# Side-chain preferences at a nanobody interface with GTP 3',8-cyclase

The target is the radical SAM core domain of *Haemophilus ducreyi* GTP 3',8-cyclase: RFQRQYTYLRLSITEVCNFRCNYCLPDGYRPPSHKQRFLNLVEIKRLARTFANLGTEKIRITGGEPTLRKDFLEIVETISQTEGIHKIALTTNGYRMERDIHLWQQVGITDLNISVDSLDPRQFQLITGENKLQSILKGIDRAFELGYKKIKVNAVLMKQYTAAELDKFLAWIKHKPIQMRFIELMETGEMDNFFKTQHLSGQTVMQRLLAEGWRLQPKAVNDGPAK

The starting binder is a 119-residue nanobody: QVQLVESGGGLVQAGGSLRLSCGASGTDGRMNGFGWYRQASGKQRELVASILLERTINYADSVKGRFTISRDNAKNTVYLQMNSLKPEDTAVYYCKALDYNRYDTLDYWGQGTQVTVSS

In silico complex, binder last:
Amino acid sequence: RFQRQYTYLRLSITEVCNFRCNYCLPDGYRPPSHKQRFLNLVEIKRLARTFANLGTEKIRITGGEPTLRKDFLEIVETISQTEGIHKIALTTNGYRMERDIHLWQQVGITDLNISVDSLDPRQFQLITGENKLQSILKGIDRAFELGYKKIKVNAVLMKQYTAAELDKFLAWIKHKPIQMRFIELMETGEMDNFFKTQHLSGQTVMQRLLAEGWRLQPKAVNDGPAK
Amino acid sequence: QVQLVESGGGLVQAGGSLRLSCGASGTDGRMNGFGWYRQASGKQRELVASILLERTINYADSVKGRFTISRDNAKNTVYLQMNSLKPEDTAVYYCKALDYNRYDTLDYWGQGTQVTVSS
């Protein structure tokens, strides 16, 4: 394992999410019956410093929805001020991005990974339980206006939804600096029936894209087409 | 209700100094950030300086090295120290405060204080 084993850290700061995505939290977030403890600011500072000393240069903030934490801005600022950390990525459903992206940039978010499982408002609401697609798309546009050069967009591959919308996604990203990533469903015991009915393999998507004239990039095809 | 009260404006000769302050009242919590904006007669309001949290500070290019923003969290107050003032700094100066955790209102504005720099 090369120096890469320490260059990148994924940091989950909460399990709380405000969406009810059918592939993850179809009933929404349910607090456990016992008290749940997430990493506090002091602990996050220690982790960032420790991993920076081990050679980590990039930290990706994730969780359920990280921007729901009341101290989210302080978390980003603390990580940004850690010597050796040069990139801070945020994985978010984009719910607050239209309002807050300028604040995220100011405290140190350098990279954006936005979950957008559909470009149709009705299907987006069926997948996520929320009618927020247009606000999320406006947030992406605001990020480009603020000078973000490239935004990564993730969509979970689902037979019923993503296969029907593939051409819409491709048209959407054609003239935007968006790196589109399609994510295969993972089989889990709790969601096994959903997996069996909705799973769409990355190979199937790749074969369709090749037949339509797309070409492979030097990254794994299961991560989706590169731009 | 959050209210912002600016003070410290006035008339000063070029090369002089003023210190503006802006206190936030009507809140249970600490403001996440503060900013100073200014609007000269007939012009659009522009950012002068901002402080987000404790250490994320930005200045307009026209005031870098001359103005310093700071905050006192115990008083929930922001300051703008203005040195080496020029006639082009003449404007109404507005305080802005940010409460990130309020969904319906992100920003609060003061009523402004006049700064006039004479030649």

The site is largely helical. On the target, Leu73, Leu103 and Val107 offer hydrophobic surface, while Lys70, Glu74, Glu77, Gln81, Arg96, Arg99, Asp100 and Gln106 offer charged or polar groups. Residues are numbered sequentially along each chain, not by an antibody convention.

All structures and outcomes here come from computation, not measurement. Each mutant is built on, and compared with, the best design so far, called the current lead.

## The CDR2 edge near Gln81

R55Y replaces binder Arg55, which lies against target Gln81 and hydrogen-bonds to it. With this edit in place, the binder is predicted to bind better, and the mutant becomes the current lead. Tyr55 gives up that bond but packs against both Glu77 and Gln81, and its backbone bonds to Glu77. The ring may cover this helical surface better than a flexible arginine, although CDR3 contacts also rearrange, so the gain need not be wholly local.

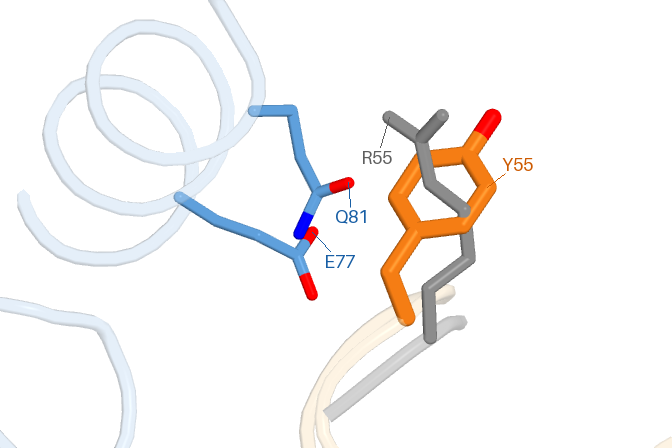
R55Y beside target Glu77 and Gln81, with the old side chain in gray, the new one in orange and target residues in blue. Dashes in these pictures mark polar contacts in a single prediction; only those that persist from model to model count as bonds in the text.

## CDR3 and the surface around Leu73 and Asp100

T105F alters binder Thr105, which hydrogen-bonds to target Arg96 and Asp100 and meets Arg99 through both packing and a backbone bond. The change seems to hurt predicted binding severely and is dropped. No reliable bound structure emerges. Phenylalanine lacks a hydroxyl and is much larger, so it probably suits this charged cluster poorly.

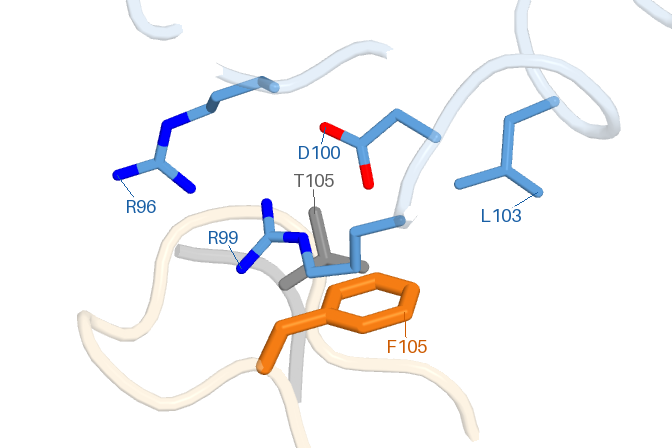
T105F with target Arg96, Arg99, Asp100 and Leu103.

Y100H exchanges binder Tyr100, which rests against target Phe72, Leu73, Arg96 and Asp100 and hydrogen-bonds to the backbone of Thr67. According to the model, the edit likely diminishes binding, so tyrosine stays. His100 packs only against target Leu73 and Leu103, and binder Arg102 moves near the like-charged target Lys70. The shorter ring apparently cannot reproduce tyrosine's combination of broad packing and polar reach.

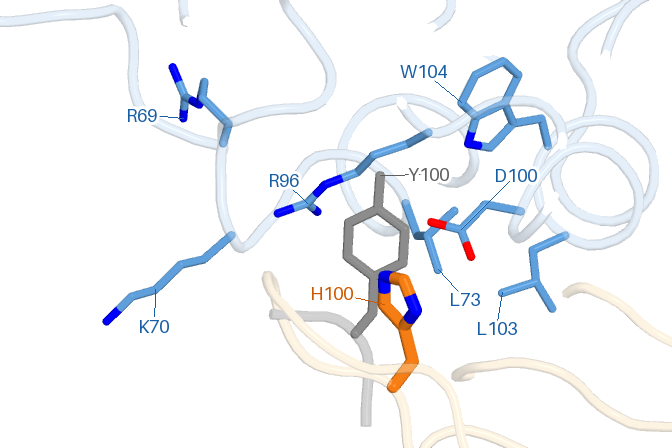
Y100H among target residues including Lys70, Leu73, Arg96, Asp100 and Leu103.

In neighbouring CDR2, L53H replaces binder Leu53, which packs against target Leu73, Glu74 and Glu77. Here the binder ends up with far weaker predicted binding, and the edit is discarded. The model cannot place the mutant with confidence. A rigid, polar ring may be awkward to accommodate so close to the helix.

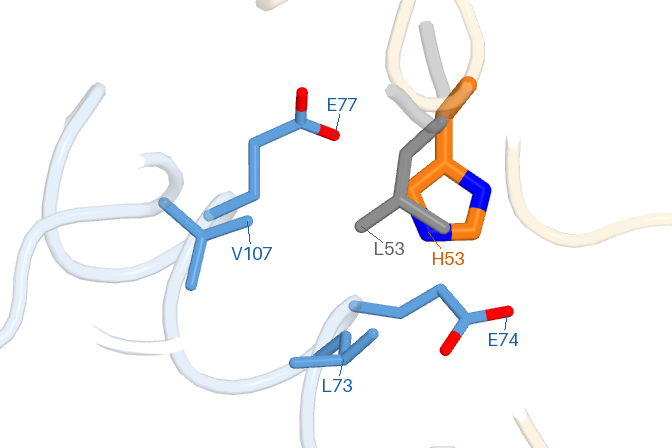
L53H, overlaid on the earlier design's pose, with target Leu73, Glu74, Glu77 and Val107.

Y100F removes only the hydroxyl from binder Tyr100, the residue that bonds to the target's Thr67 backbone and packs against Phe72 and Leu73. With phenylalanine in place, the binder is expected to bind much worse, and the current lead stands. No dependable pose is found. Since histidine also falls short, the position seems to need both a large ring and a polar tip.

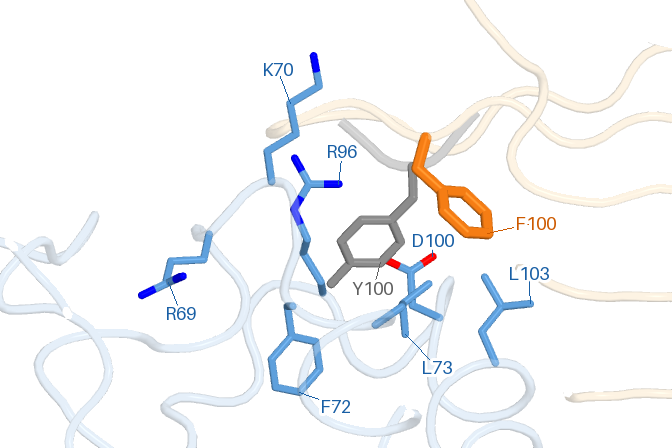
Y100F with target residues including Phe72, Leu73, Arg96 and Asp100.

L98T shortens binder Leu98, whose packing partner is target Leu103. The change appears very damaging to modelled binding and is not kept. The binding arrangement becomes uncertain. A shorter, more polar threonine probably cannot maintain this hydrophobic contact, though leucine may also support the loop's shape.

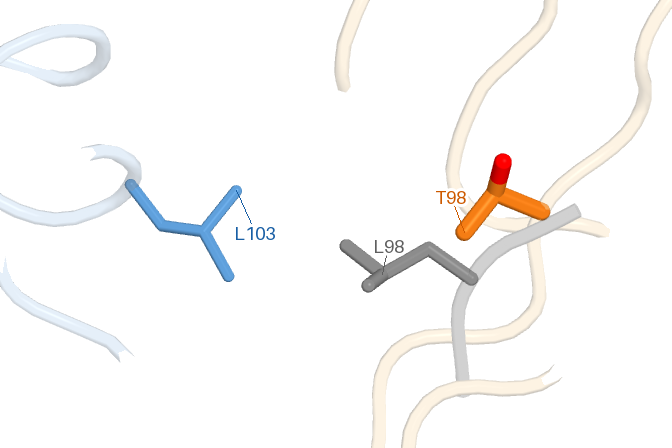
L98T beside target Leu103.

Y100F/N101L/Y103P/T105E alters much of CDR3. Binder Tyr100 and Thr105 make the contacts described above, Asn101 bonds through its backbone to target Arg96, and Tyr103 lies against target Leu68. The model suggests that the combination greatly diminishes binding, and it is set aside. Again there is no trustworthy complex. Y100F is already harmful alone, so the other edits cannot be judged, although glutamate near target Asp100 and a backbone-restricting proline are possible liabilities.

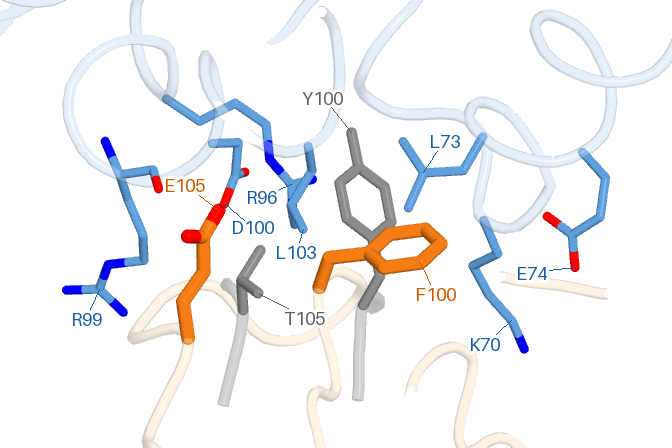
Y100F/T105E from this mutant, overlaid on the earlier design's pose, with target residues including Leu73, Arg96, Arg99 and Asp100.

## The Glu74–Glu77 helix and the flanks of the site

L53A trims binder Leu53, which contacts target Leu73, Glu74 and Glu77. The binder ends up binding better in the prediction, and this mutant becomes the current lead. Ala53 loses Leu73 but still meets both glutamates, while Arg30 and Asn32 of the binder's CDR1 gain hydrogen bonds to target Lys70. Together with the histidine result, this suggests that a small side chain lets the neighbouring loop settle against the target.

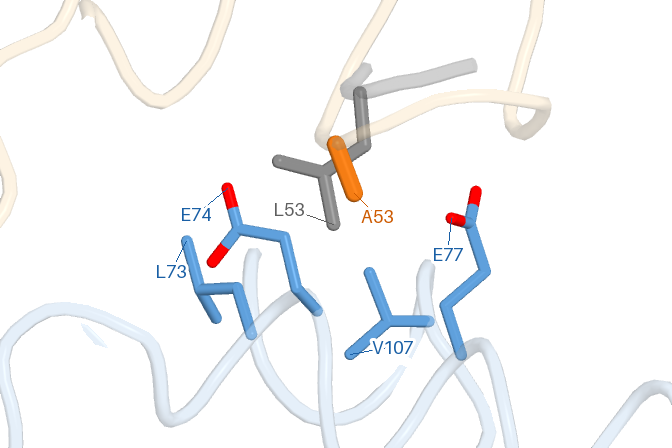
L53A with target Leu73, Glu74, Glu77 and Val107.

E54Q/N101G/Y103L/D104E spans two binder loops. Glu54 bonds through its backbone to target Glu77, as Asn101 and Asp104 do to Arg96. Asp104 also forms a salt bridge with target Arg99, and Tyr103 only grazes Tyr95 and Arg96. With these edits in place, the binder plausibly binds better by the model's estimate, and all are carried forward. Gln54 and Gly101 keep their backbone bonds, but binder Leu103 and Glu104 make only faint contact. The salt bridge disappears, as does the Arg30 bond to Lys70. These contacts do not explain the gain. Removing a negative charge near Glu77 might help, but no edit is isolated.

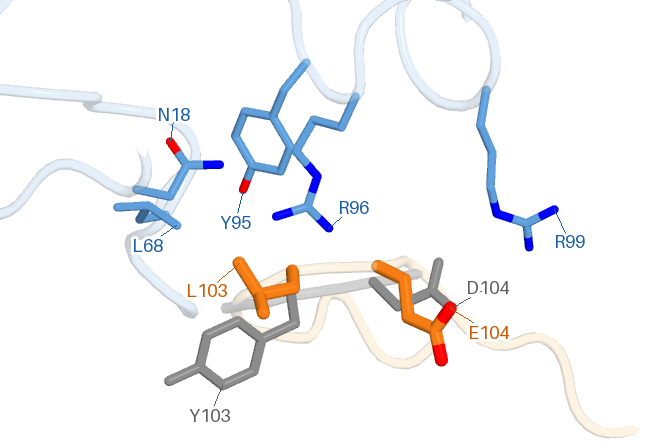
Y103L/D104E from this mutant, with target Asn18, Leu68, Tyr95, Arg96 and Arg99.

N32Q/A53H/T56S/L106Q involves all three binder loops. Asn32 hydrogen-bonds to target Lys70 and Glu74, Ala53 packs against Glu74 and Glu77, Thr56 bonds to Glu77 and touches Gln106, and Leu106 brushes Arg99. The set seems to hurt predicted binding greatly and is rejected. Binder Gln32 loses the hydrogen bonds, Leu52 leaves target Leu73, and the new binder Gln106 has no stable partner. Yet His53 gains contact with Leu73 and the Glu74 backbone, and Ser56 keeps its Glu77 bonds. The lost CDR1 bonds and renewed bulk at position 53 are possible causes that cannot be separated.

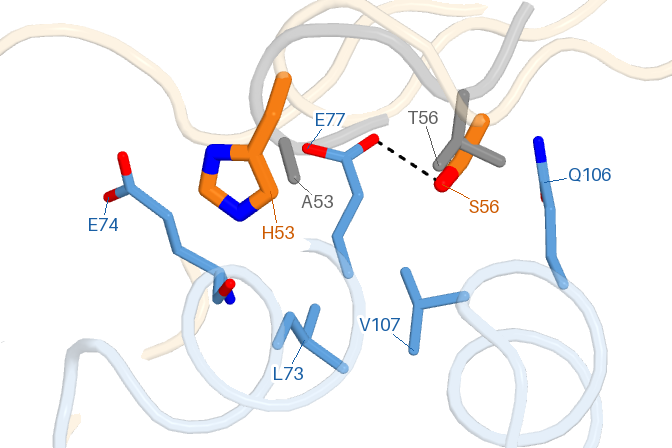
A53H/T56S from this mutant, with target Leu73, Glu74, Glu77, Gln106 and Val107.

Y55R/N58K/R102E/L103Y changes the binder's flanks. Tyr55 packs against target Glu77 and Gln81, Asn58 bonds to Gln106, the Arg102 backbone bonds to Tyr95 and Arg96, and binder Leu103 touches the target only lightly. In the model, the combination likely has little effect on binding, so the current lead is retained. Arg55 recovers the Gln81 bond, and Glu102 and Tyr103 pack against target Leu68, while Lys58 loses the Gln106 bond and Asn32 loses one to Lys70. Gains and losses may cancel. The backbone bonds at position 102 survive charge reversal, suggesting that they do not depend on arginine.

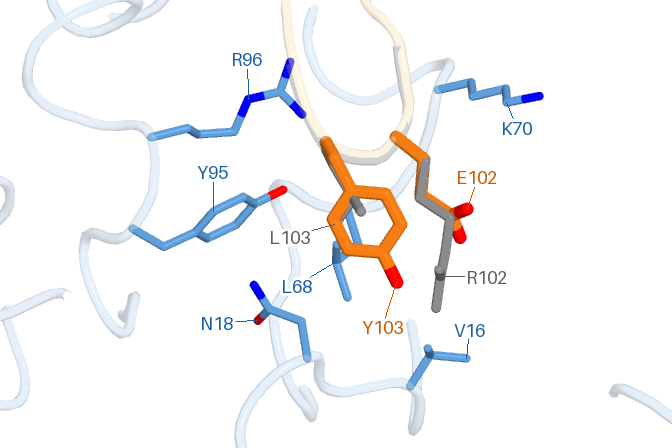
R102E/L103Y from this mutant, with target residues including Leu68, Lys70, Tyr95 and Arg96.

T56I replaces binder Thr56, which bonds to target Glu77 through both side chain and backbone and rests against Gln106. The binder ends up with weaker predicted binding, and threonine is kept. Ile56 packs against target Val107 but loses both Glu77 bonds, and binder Asn32 and Leu52 also shed contacts. A hydroxyl seems more valuable here than extra hydrophobic surface, consistent with serine having preserved those bonds.

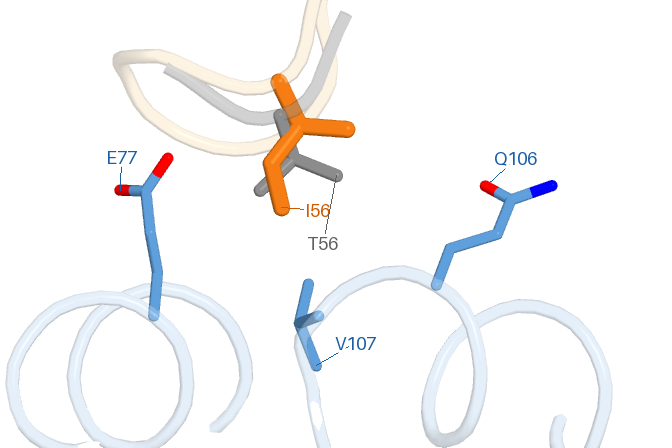
T56I with target Glu77, Gln106 and Val107.

A53G/Y55R/R102Y/E104G changes binder Ala53 and Tyr55, which both pack against the helix bearing target Glu77, along with Arg102, backbone-bonded to Tyr95 and Arg96, and Glu104, which skims Arg96. With these edits, the binder is predicted to bind worse, and none is adopted. Gly53 scarcely reaches the helix, Arg55 trades Glu77 packing for a Gln81 bond, and Thr56 loses Gln106. Tyr102 meets target Leu68 but lacks the earlier backbone bonds, while Gly104 remains marginal. Thinner packing and more flexible loops could both contribute.

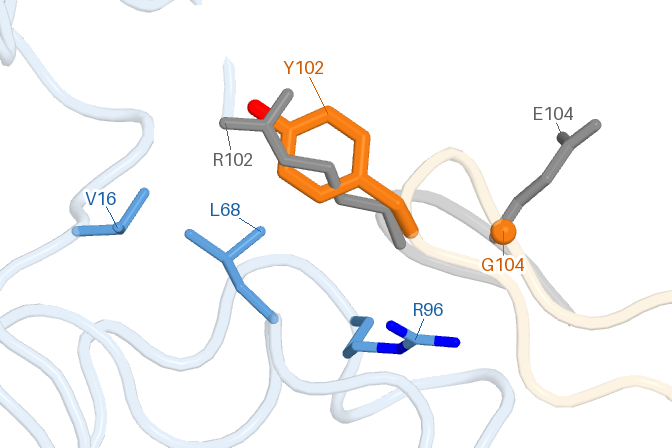
R102Y/E104G from this mutant, with target Val16, Leu68 and Arg96.

## The charged cluster at Arg96, Arg99 and Asp100

T105R replaces binder Thr105, still hydrogen-bonded to target Arg96 and Asp100 and, through its backbone, to Arg99. The change seems to hurt computed binding severely and is not retained. No convincing pose results. Arginine could in principle pair with Asp100, but it brings bulk and positive charge beside two target arginines. As with phenylalanine, the likely problem is losing a compact hydrogen-bonding group.

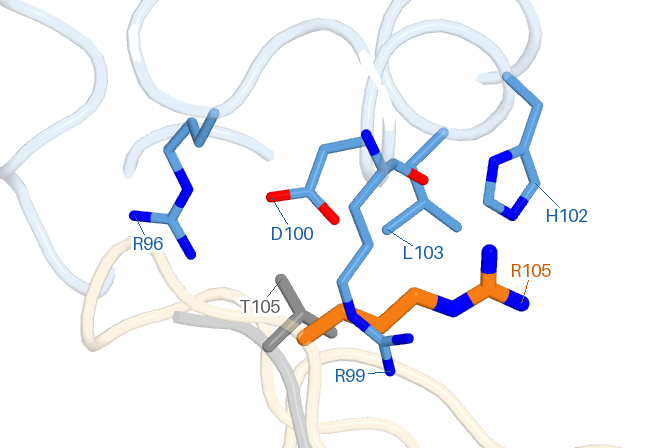
T105R, overlaid on the earlier design's pose, with target residues including Arg96, Arg99 and Asp100.

## The design and its interface

The best design carries L53A/E54Q/R55Y/N101G/Y103L/D104E, has a confidently modelled interface, and is predicted to bind far better than the starting nanobody: QVQLVESGGGLVQAGGSLRLSCGASGTDGRMNGFGWYRQASGKQRELVASILAQYTINYADSVKGRFTISRDNAKNTVYLQMNSLKPEDTAVYYCKALDYGRLETLDYWGQGTQVTVSS

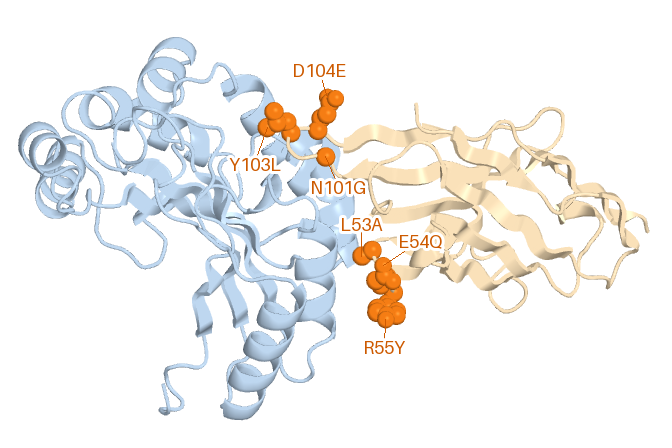
The whole final complex, with the target in pale blue, the binder in pale orange and the side chains that differ from the start as orange spheres.

In CDR3, the predictions favor leucine at binder position 98 against target Leu103, and a compact threonine at 105 bonding to Arg96 and Asp100. They favor tyrosine at 100, which in this design packs against target Lys70, Phe72, Leu73, Arg96 and Asp100 and hydrogen-bonds to Trp104. Binder positions 101 and 102 contribute mainly through their backbones.

In CDR2, they favor a small alanine at 53, a hydroxyl at 56 for target Glu77 and, less strictly, tyrosine at 55. Binder Leu52 covers the hydrophobic patch, Asn32 bonds to Lys70 and Glu74, and Asp99 forms a salt bridge with Lys70, though none of these is tested alone. The predictions argue against bulk at 53 or 105, histidine or phenylalanine at 100, a short polar residue at 98, and a purely hydrophobic one at 56.